Engineer: The target is subunit IIA of a PTS sugar transporter from Mycoplasmatota, or possibly one domain of it: MNKFTWIFLNIITFGILKLVATRKAKRISSQINHELIKSEKLPFDLDQLINILGGLENIQTTQATLNMIKINVVDKTKVNQDQIKSRLKINGIMWASHDLSLVCGDYASSLSEQINQLKNR

The starting binder is this nanobody: QVQLVESGGGVVQTGDSLMLSCTVSGHNFSQITLGWFRQTPRKQREFVAAIGGYTGKTIYGNSVKGRFTVSRDNAKNMVYLRMNSLKPEDTAVYFCAVLRPLGPLTGNPADYAYWGQGTQVTVSS

The predicted pose of the binder on its target:
Amino acid sequence: MNKFTWIFLNIITFGILKLVATRKAKRISSQINHELIKSEKLPFDLDQLINILGGLENIQTTQATLNMIKINVVDKTKVNQDQIKSRLKINGIMWASHDLSLVCGDYASSLSEQINQLKNR
Amino acid sequence: QVQLVESGGGVVQTGDSLMLSCTVSGHNFSQITLGWFRQTPRKQREFVAAIGGYTGKTIYGNSVKGRFTVSRDNAKNMVYLRMNSLKPEDTAVYFCAVLRPLGPLTGNPADYAYWGQGTQVTVSS
């Protein structure tokens, strides 16, 4: 096998590996979007939640687990905590420093993704 | 103070299209959910459409669904109502309104504060 054949096979091999990795990442992203579409329906208006939390600028990041969302806020005093219970019917509320955790239904992942998409626009 | 100015009303024929505009001043537009309502002299104010501030989620009244489209341009602080396939029964004064800050997205006029003066739309046969 000459030097040019070896170089050519390495270029093709890396190109194929990159293509497979790109397709795998794209497929995983598509699966996540499909799951979010299935769970997209929220029991409240997302704009209402964001305003109760003190606006989109008061939300830094969100992370979801099975039935909980953790929301890192800039200023805890801008969060209308009583309105979370009364308007959104969310009773499981916990603070750890600037992290607000809400016990919600099976929509937690959809909620987190929708908020993060708004932050990234 | 928040001010709402509607424009784009006028007299058109049945089947025509028309676009209304609402300009909002004195507030952070990107946080504001806005609604369109209409009223004739002998009827209660009817919900037409609304659009969410952060999400851009839209809702429509049953009588206009499929014919009207609400949209927003945050760079221009404007909300639009594109009205297609207009009918004589669409004749009304059209109002733009701001949803109360912590309220849900609804078609109930009681949930809206700050109202514009309105713009007349007349659809002739």

Where do they meet?

Analyst: On a largely helical patch of the target, spanning D45 to E57 and taking in Q83 and R87. Numbering is sequential along each chain, with no antibody scheme. Every structure and binding effect here is a computational prediction, and none is a laboratory measurement.

In the binder's CDR1, Q31 hydrogen bonds to target E57. In CDR2, Y54 lies against target I50, G55 and L56, while T55 sits at target L46 and D47. From CDR3, L102 covers target N51, I52, Q83 and R87, P104 rests on target Q48, and the L105 backbone bonds to target D45.

Engineer: What happens with T55I/P104W in the binder?

Analyst: Predicted affinity decreases sharply. Threonine packs against target L46 and D47 and bonds to D47 through both backbone and side chain. Isoleucine lacks its hydroxyl, and tryptophan is far bulkier than the proline beside target Q48. The mutant has no reliable docked structure, and either swap could be responsible. The starting sequence remains the working design.

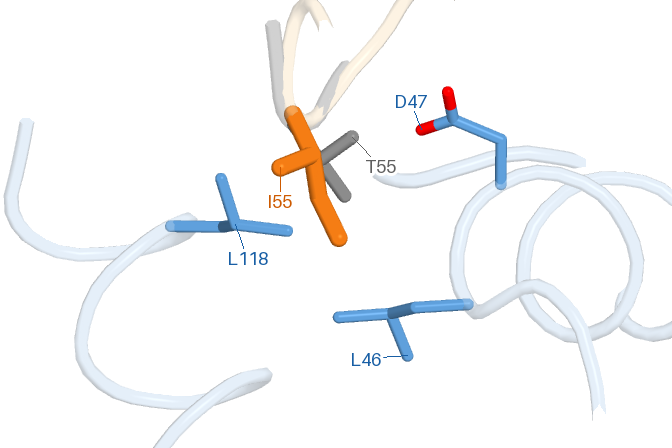
Binder swap T55I near target L46, D47 and L118, with the old side chain gray, the new one orange and target residues blue. Here and below, any dashes link polar atoms that lie close in one sampled model; the discussion ignores those that don't recur across predictions.

Engineer: And Y54L/T55R, both in CDR2?

Analyst: That pair is predicted to be strongly deleterious. Tyrosine's side chain bonds to the backbone of target L56, which leucine's cannot do, and arginine replaces the compact threonine at target D47. No convincing binding mode emerges, so the working design is unchanged.

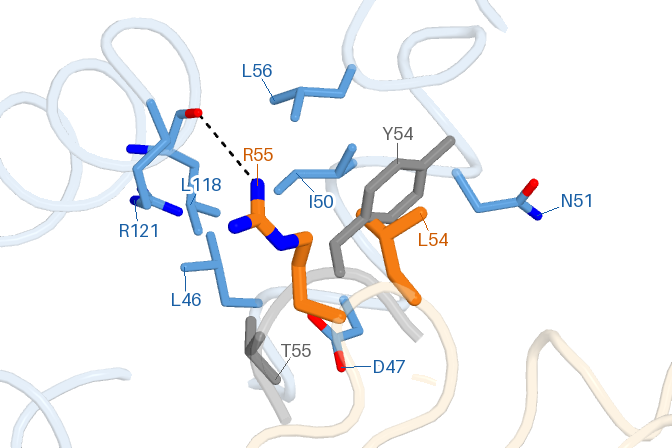
Binder swaps Y54L/T55R beside target L46, D47, I50, N51 and L56.

Engineer: How does P104E/L105I fare in CDR3?

Analyst: It is expected to hurt. Glutamate trades proline's packing on target Q48 for a salt bridge with R87, but isoleucine hardly reaches target D45, where the leucine backbone makes a hydrogen bond. Binder L102 also gains a backbone bond to target R87 while losing one to Q48, along with its packing on N51 and R87. The salt bridge apparently cannot pay for the disturbed loop, and neither swap is kept.

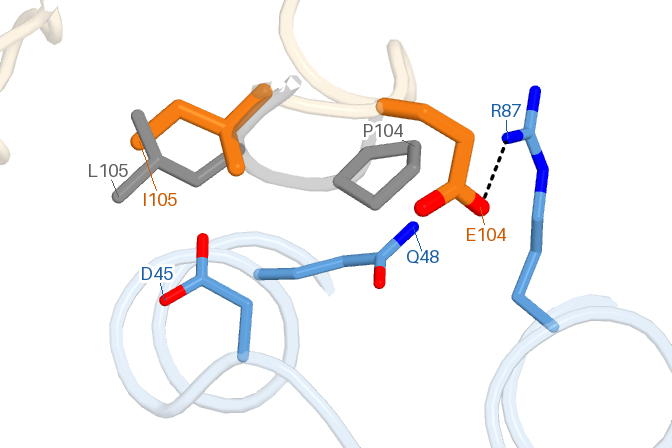
Binder swaps P104E/L105I with target D45, Q48 and R87.

Engineer: What about Y54M/P104Y?

Analyst: Predicted affinity falls steeply. Methionine removes the ring lying on target I50, G55 and L56, together with its hydroxyl, and tyrosine adds bulk where proline meets target Q48. The placement is too uncertain to show which matters more. The working design stays as it is.

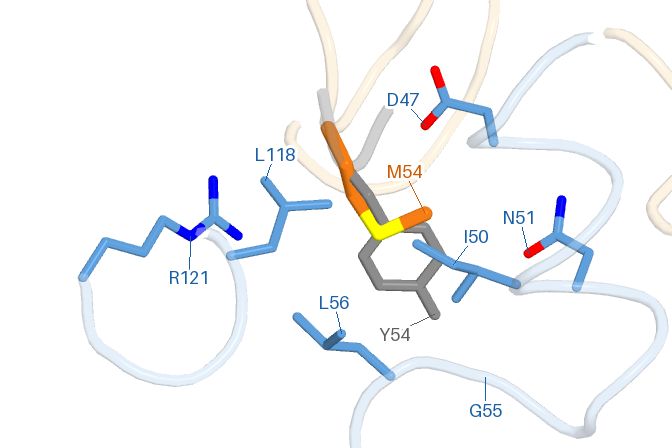
Binder swap Y54M near target D47, I50, N51, G55 and L56.

Engineer: Take T55R alone. It puts a positive charge near an aspartate.

Analyst: It is predicted to be highly deleterious, and is dropped. Threonine both packs and hydrogen bonds at target L46 and D47, whereas the arginine mutant finds no dependable position on the target. I infer that a close fit by a small polar group matters more here than an opposite charge.

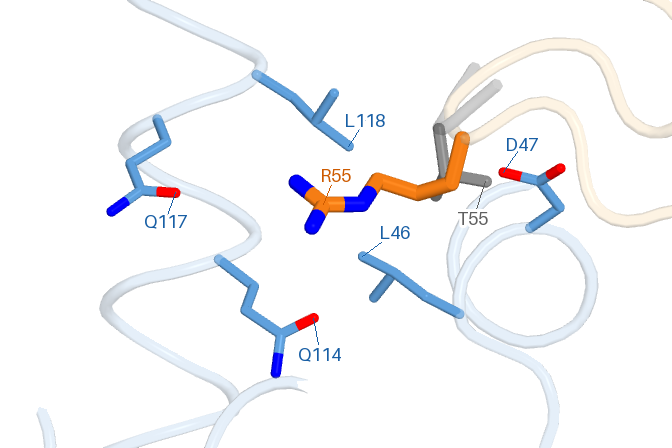
Binder swap T55R with target L46, D47, Q114, Q117 and L118.

Engineer: And Y54L alone?

Analyst: This is expected to hurt badly too, so tyrosine stays. Leucine is hydrophobic, but offers neither a flat face for target I50, G55 and L56 nor a donor for the L56 backbone. With no trustworthy complex to inspect, I cannot separate those losses. Either CDR2 swap is thus enough to upset the modelled binding.

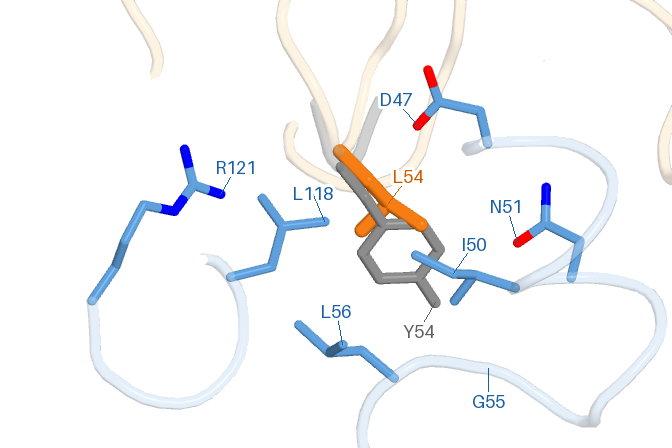
Binder swap Y54L beside target D47, I50, N51, G55 and L56.

Engineer: What does L102Y do in CDR3?

Analyst: Predicted affinity increases. Tyrosine keeps leucine's packing on target N51, I52, Q83 and R87 and its backbone bond to Q48. It also reaches target N80 and adds a backbone bond to R87. A broad ring with a polar tip probably suits this surface, where one hydrophobic residue lies among polar ones. L102Y enters the working design.

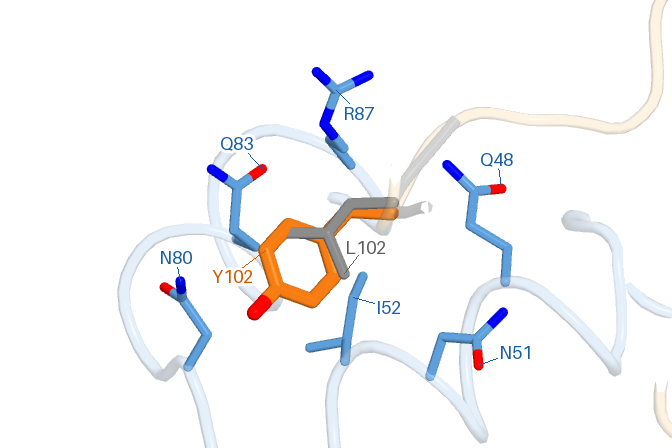
Binder swap L102Y among target Q48, N51, I52, N80, Q83 and R87.

Engineer: On that background, what about Q31R/Y54W?

Analyst: The pair is predicted to be beneficial. In the working design, binder Q31 now only grazes target N51 and E57. Arginine forms a salt bridge with E57, donates to the backbone of target G54, and bonds through its own backbone to N51. Tryptophan keeps the packing on target I50, G55 and L56, extends it to D47, and exchanges tyrosine's bond to the L56 backbone for one to N51. Both swaps plausibly contribute, and both are carried forward.

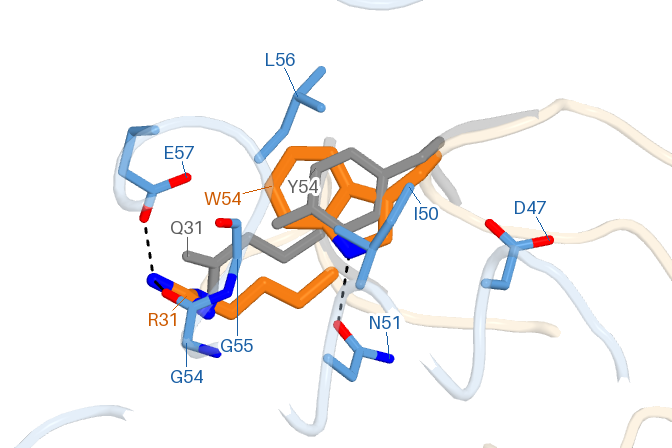
Binder swaps Q31R/Y54W with target D47, I50, N51, G54, G55, L56 and E57.

Engineer: Does L34M in CDR1 change anything?

Analyst: It is predicted to be neutral. Neither leucine nor methionine makes a lasting contact with the target from here. Binder L105 picks up packing on target D45, without evident benefit, and the working design keeps L34.

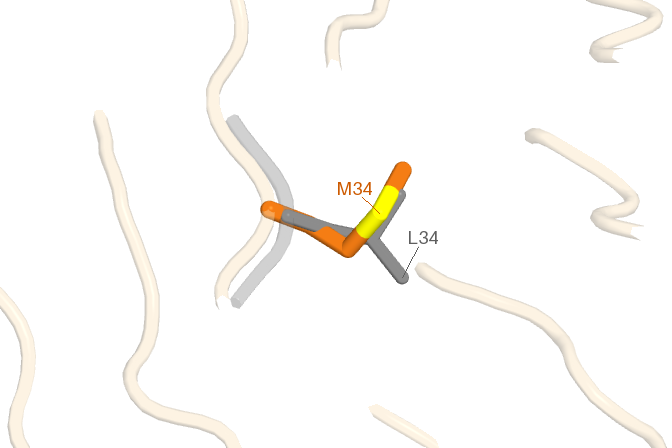
Binder swap L34M, with no target residue near enough to draw.

Engineer: How about R100E/P104A in CDR3?

Analyst: Those are expected to help. Binder R100 has no stable partner on the target, while glutamate forms a salt bridge with target R87. Alanine gives up proline's packing and only brushes target D45 and Q48, and the backbone of binder P101 gains a bond to target N51. The charge reversal is an appealing explanation, but removing proline may also let the loop settle differently. The two join the working design together.

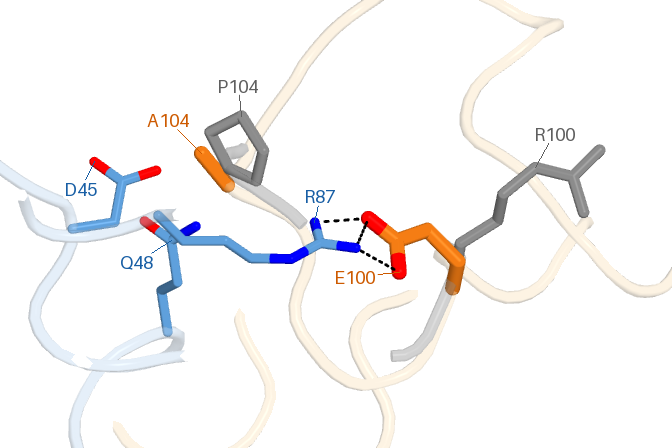
Binder swaps R100E/P104A with target D45, Q48 and R87.

Engineer: What if both 100 and 102 get smaller, with E100D/Y102G?

Analyst: Predicted affinity decreases. Aspartate preserves the salt bridge to target R87, and glycine preserves the backbone bonds to Q48 and R87. What disappears is all the ring's packing on target N51, I52, N80, Q83 and R87. That is the likelier cause, although the swaps are not separated. Neither is adopted.

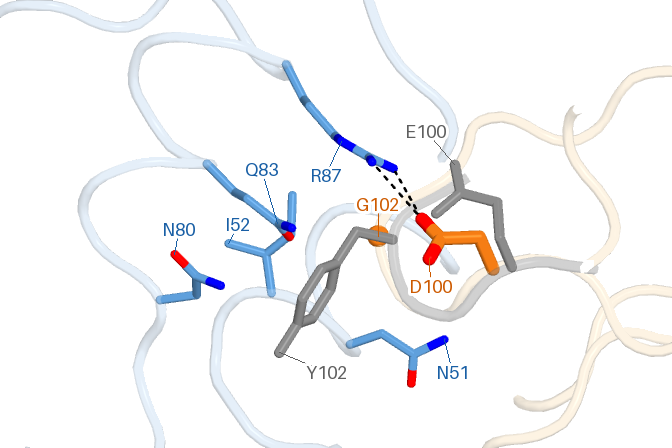
Binder swaps E100D/Y102G near target N51, I52, N80, Q83 and R87.

Engineer: And W54Y/Y102G?

Analyst: This mutant is predicted to be deleterious. Glycine again loses the ring's packing, and the binder shifts on the target. Tyrosine at 54 bonds to target E57 and the L56 backbone in place of N51, and no longer packs on D47. Binder R31 moves from target G54 toward N51 and G55, while binder P101 loses its bond to N51. The working design retains W54 and Y102.

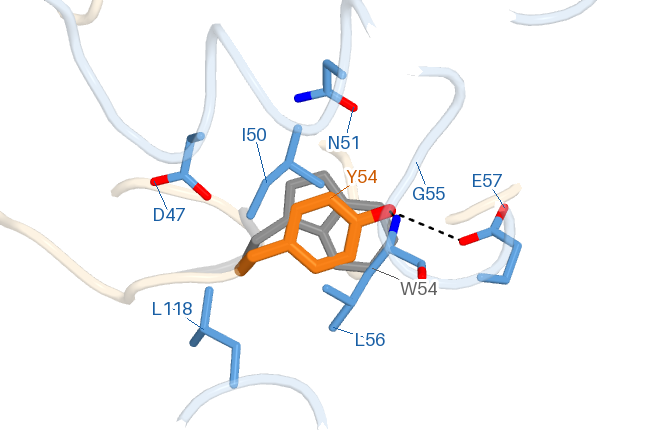
Binder swap W54Y with target D47, I50, N51, G55, L56 and E57.

Engineer: What comes of W54N/G103Q?

Analyst: It is expected to hurt, so it is set aside. Asparagine hydrogen bonds to target D47 and N51 and still touches I50, but loses tryptophan's packing on D47, G55 and L56. Glutamine bonds to target R87, which glycine scarcely contacts, yet binder E100 loses its salt bridge there and binder P101 its bond to target N51. The new hydrogen bonds seem a poor exchange, and either swap may carry the cost.

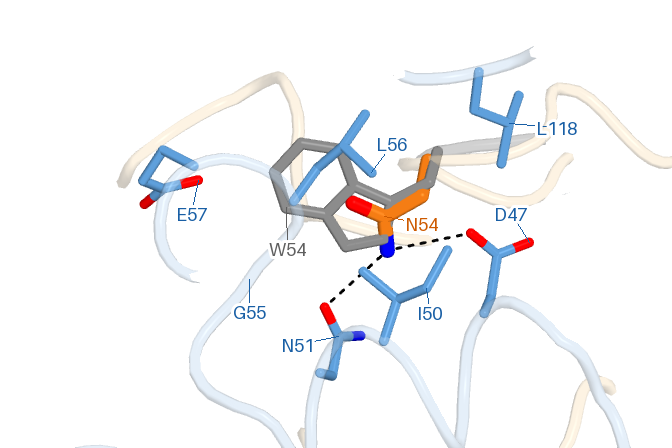
Binder swap W54N near target D47, I50, N51, G55, L56 and E57.

Engineer: What about T55W/G103N?

Analyst: Predicted affinity drops heavily. A large indole replaces the threonine bonded to target D47, and asparagine adds a side chain near target Q48 and R87. No credible complex results. Trouble at 55 would fit the isoleucine and arginine mutants, though G103N may contribute. Neither is kept.

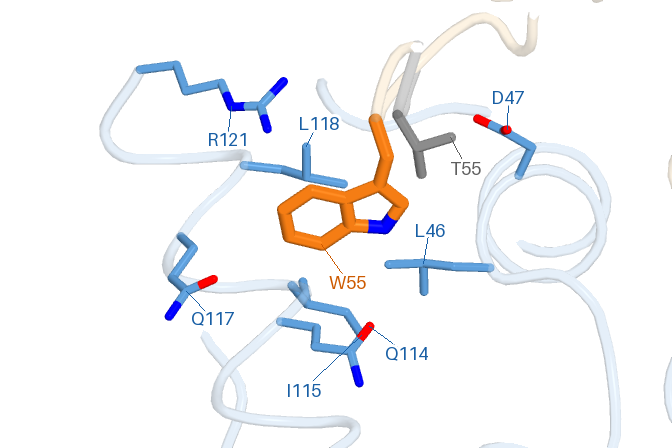
Binder swap T55W, laid onto the earlier design's pose, near target L46, D47, L118 and R121.

Engineer: And W54Y by itself?

Analyst: Predicted affinity is essentially unchanged, and W54 stays. Tyrosine still covers target I50, G55 and L56, with bonds to E57 and the L56 backbone replacing the one to N51. Binder R31 and P101 change contacts just as in W54Y/Y102G, which points to Y102G as the cost in that pair. It also suggests that Q31R supplies much of the predicted gain from Q31R/Y54W, though the background differs.

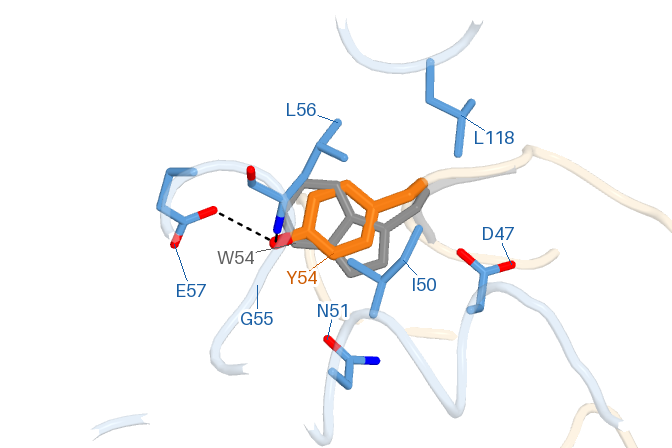
Binder swap W54Y beside target D47, I50, N51, G55, L56 and E57.

Engineer: How does G52R/G103R do?

Analyst: It is predicted to be deleterious. Binder G52 only skims target D47, whereas arginine packs on D45 and D47 and forms a salt bridge with D45. But arginine at 103 brings a positive charge close to target R87, and both the salt bridge from binder E100 and the backbone bond from binder Y102 to R87 vanish. Repulsion there plausibly outweighs the CDR2 gain. Both glycines stay.

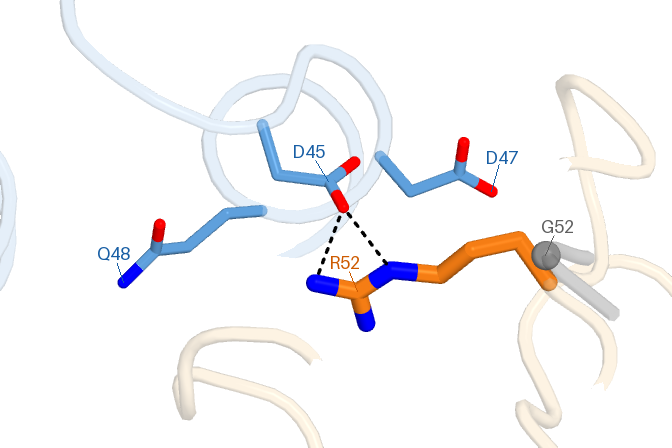
Binder swaps G52R/G103R with target D45, D47 and Q48.

Engineer: Which design is best overall?

Analyst: The one carrying Q31R/Y54W/R100E/L102Y/P104A, with a confidently modelled interface and much higher predicted affinity than the start: QVQLVESGGGVVQTGDSLMLSCTVSGHNFSRITLGWFRQTPRKQREFVAAIGGWTGKTIYGNSVKGRFTVSRDNAKNMVYLRMNSLKPEDTAVYFCAVLEPYGALTGNPADYAYWGQGTQVTVSS

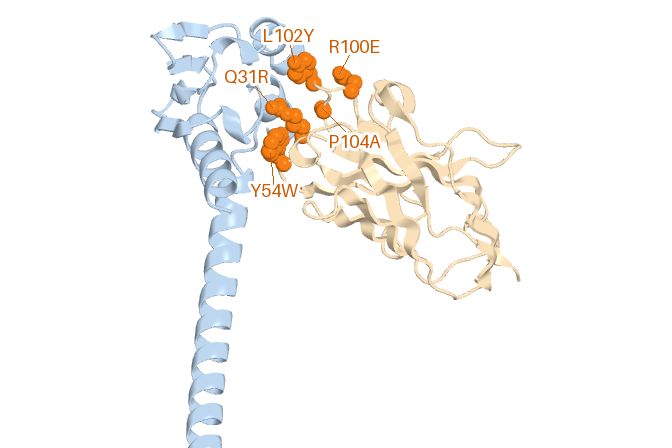
The whole final complex, with the target pale blue, the binder pale orange and side chains that differ from the start as orange spheres.

Engineer: So what does this target want from a binder?

Analyst: The predictions favor two aromatic contacts flanked by complementary charges. Binder position 54 suits tryptophan or tyrosine, which can both cover target I50, G55 and L56 and donate a hydrogen bond. Position 102 suits tyrosine, spread from target N51 and I52 to N80, Q83 and R87. Binder 55 favors its small, polar threonine at target D47. Around them, binder R31 pairs with target E57, binder K57 with target D45, and binder E100 with target R87, while the backbones of binder P101 and L105 bond to target N51 and D45.

The predictions argue against leucine at binder 54, arginine at 55 and glycine at 102. Less certainly, since these swaps only appear in pairs, they discourage other replacements at 55, methionine or asparagine at 54, large rings at 104, and side chains at 103, especially a positive one beside target R87. A new salt bridge is not expected to help when it comes at the cost of the contacts around it.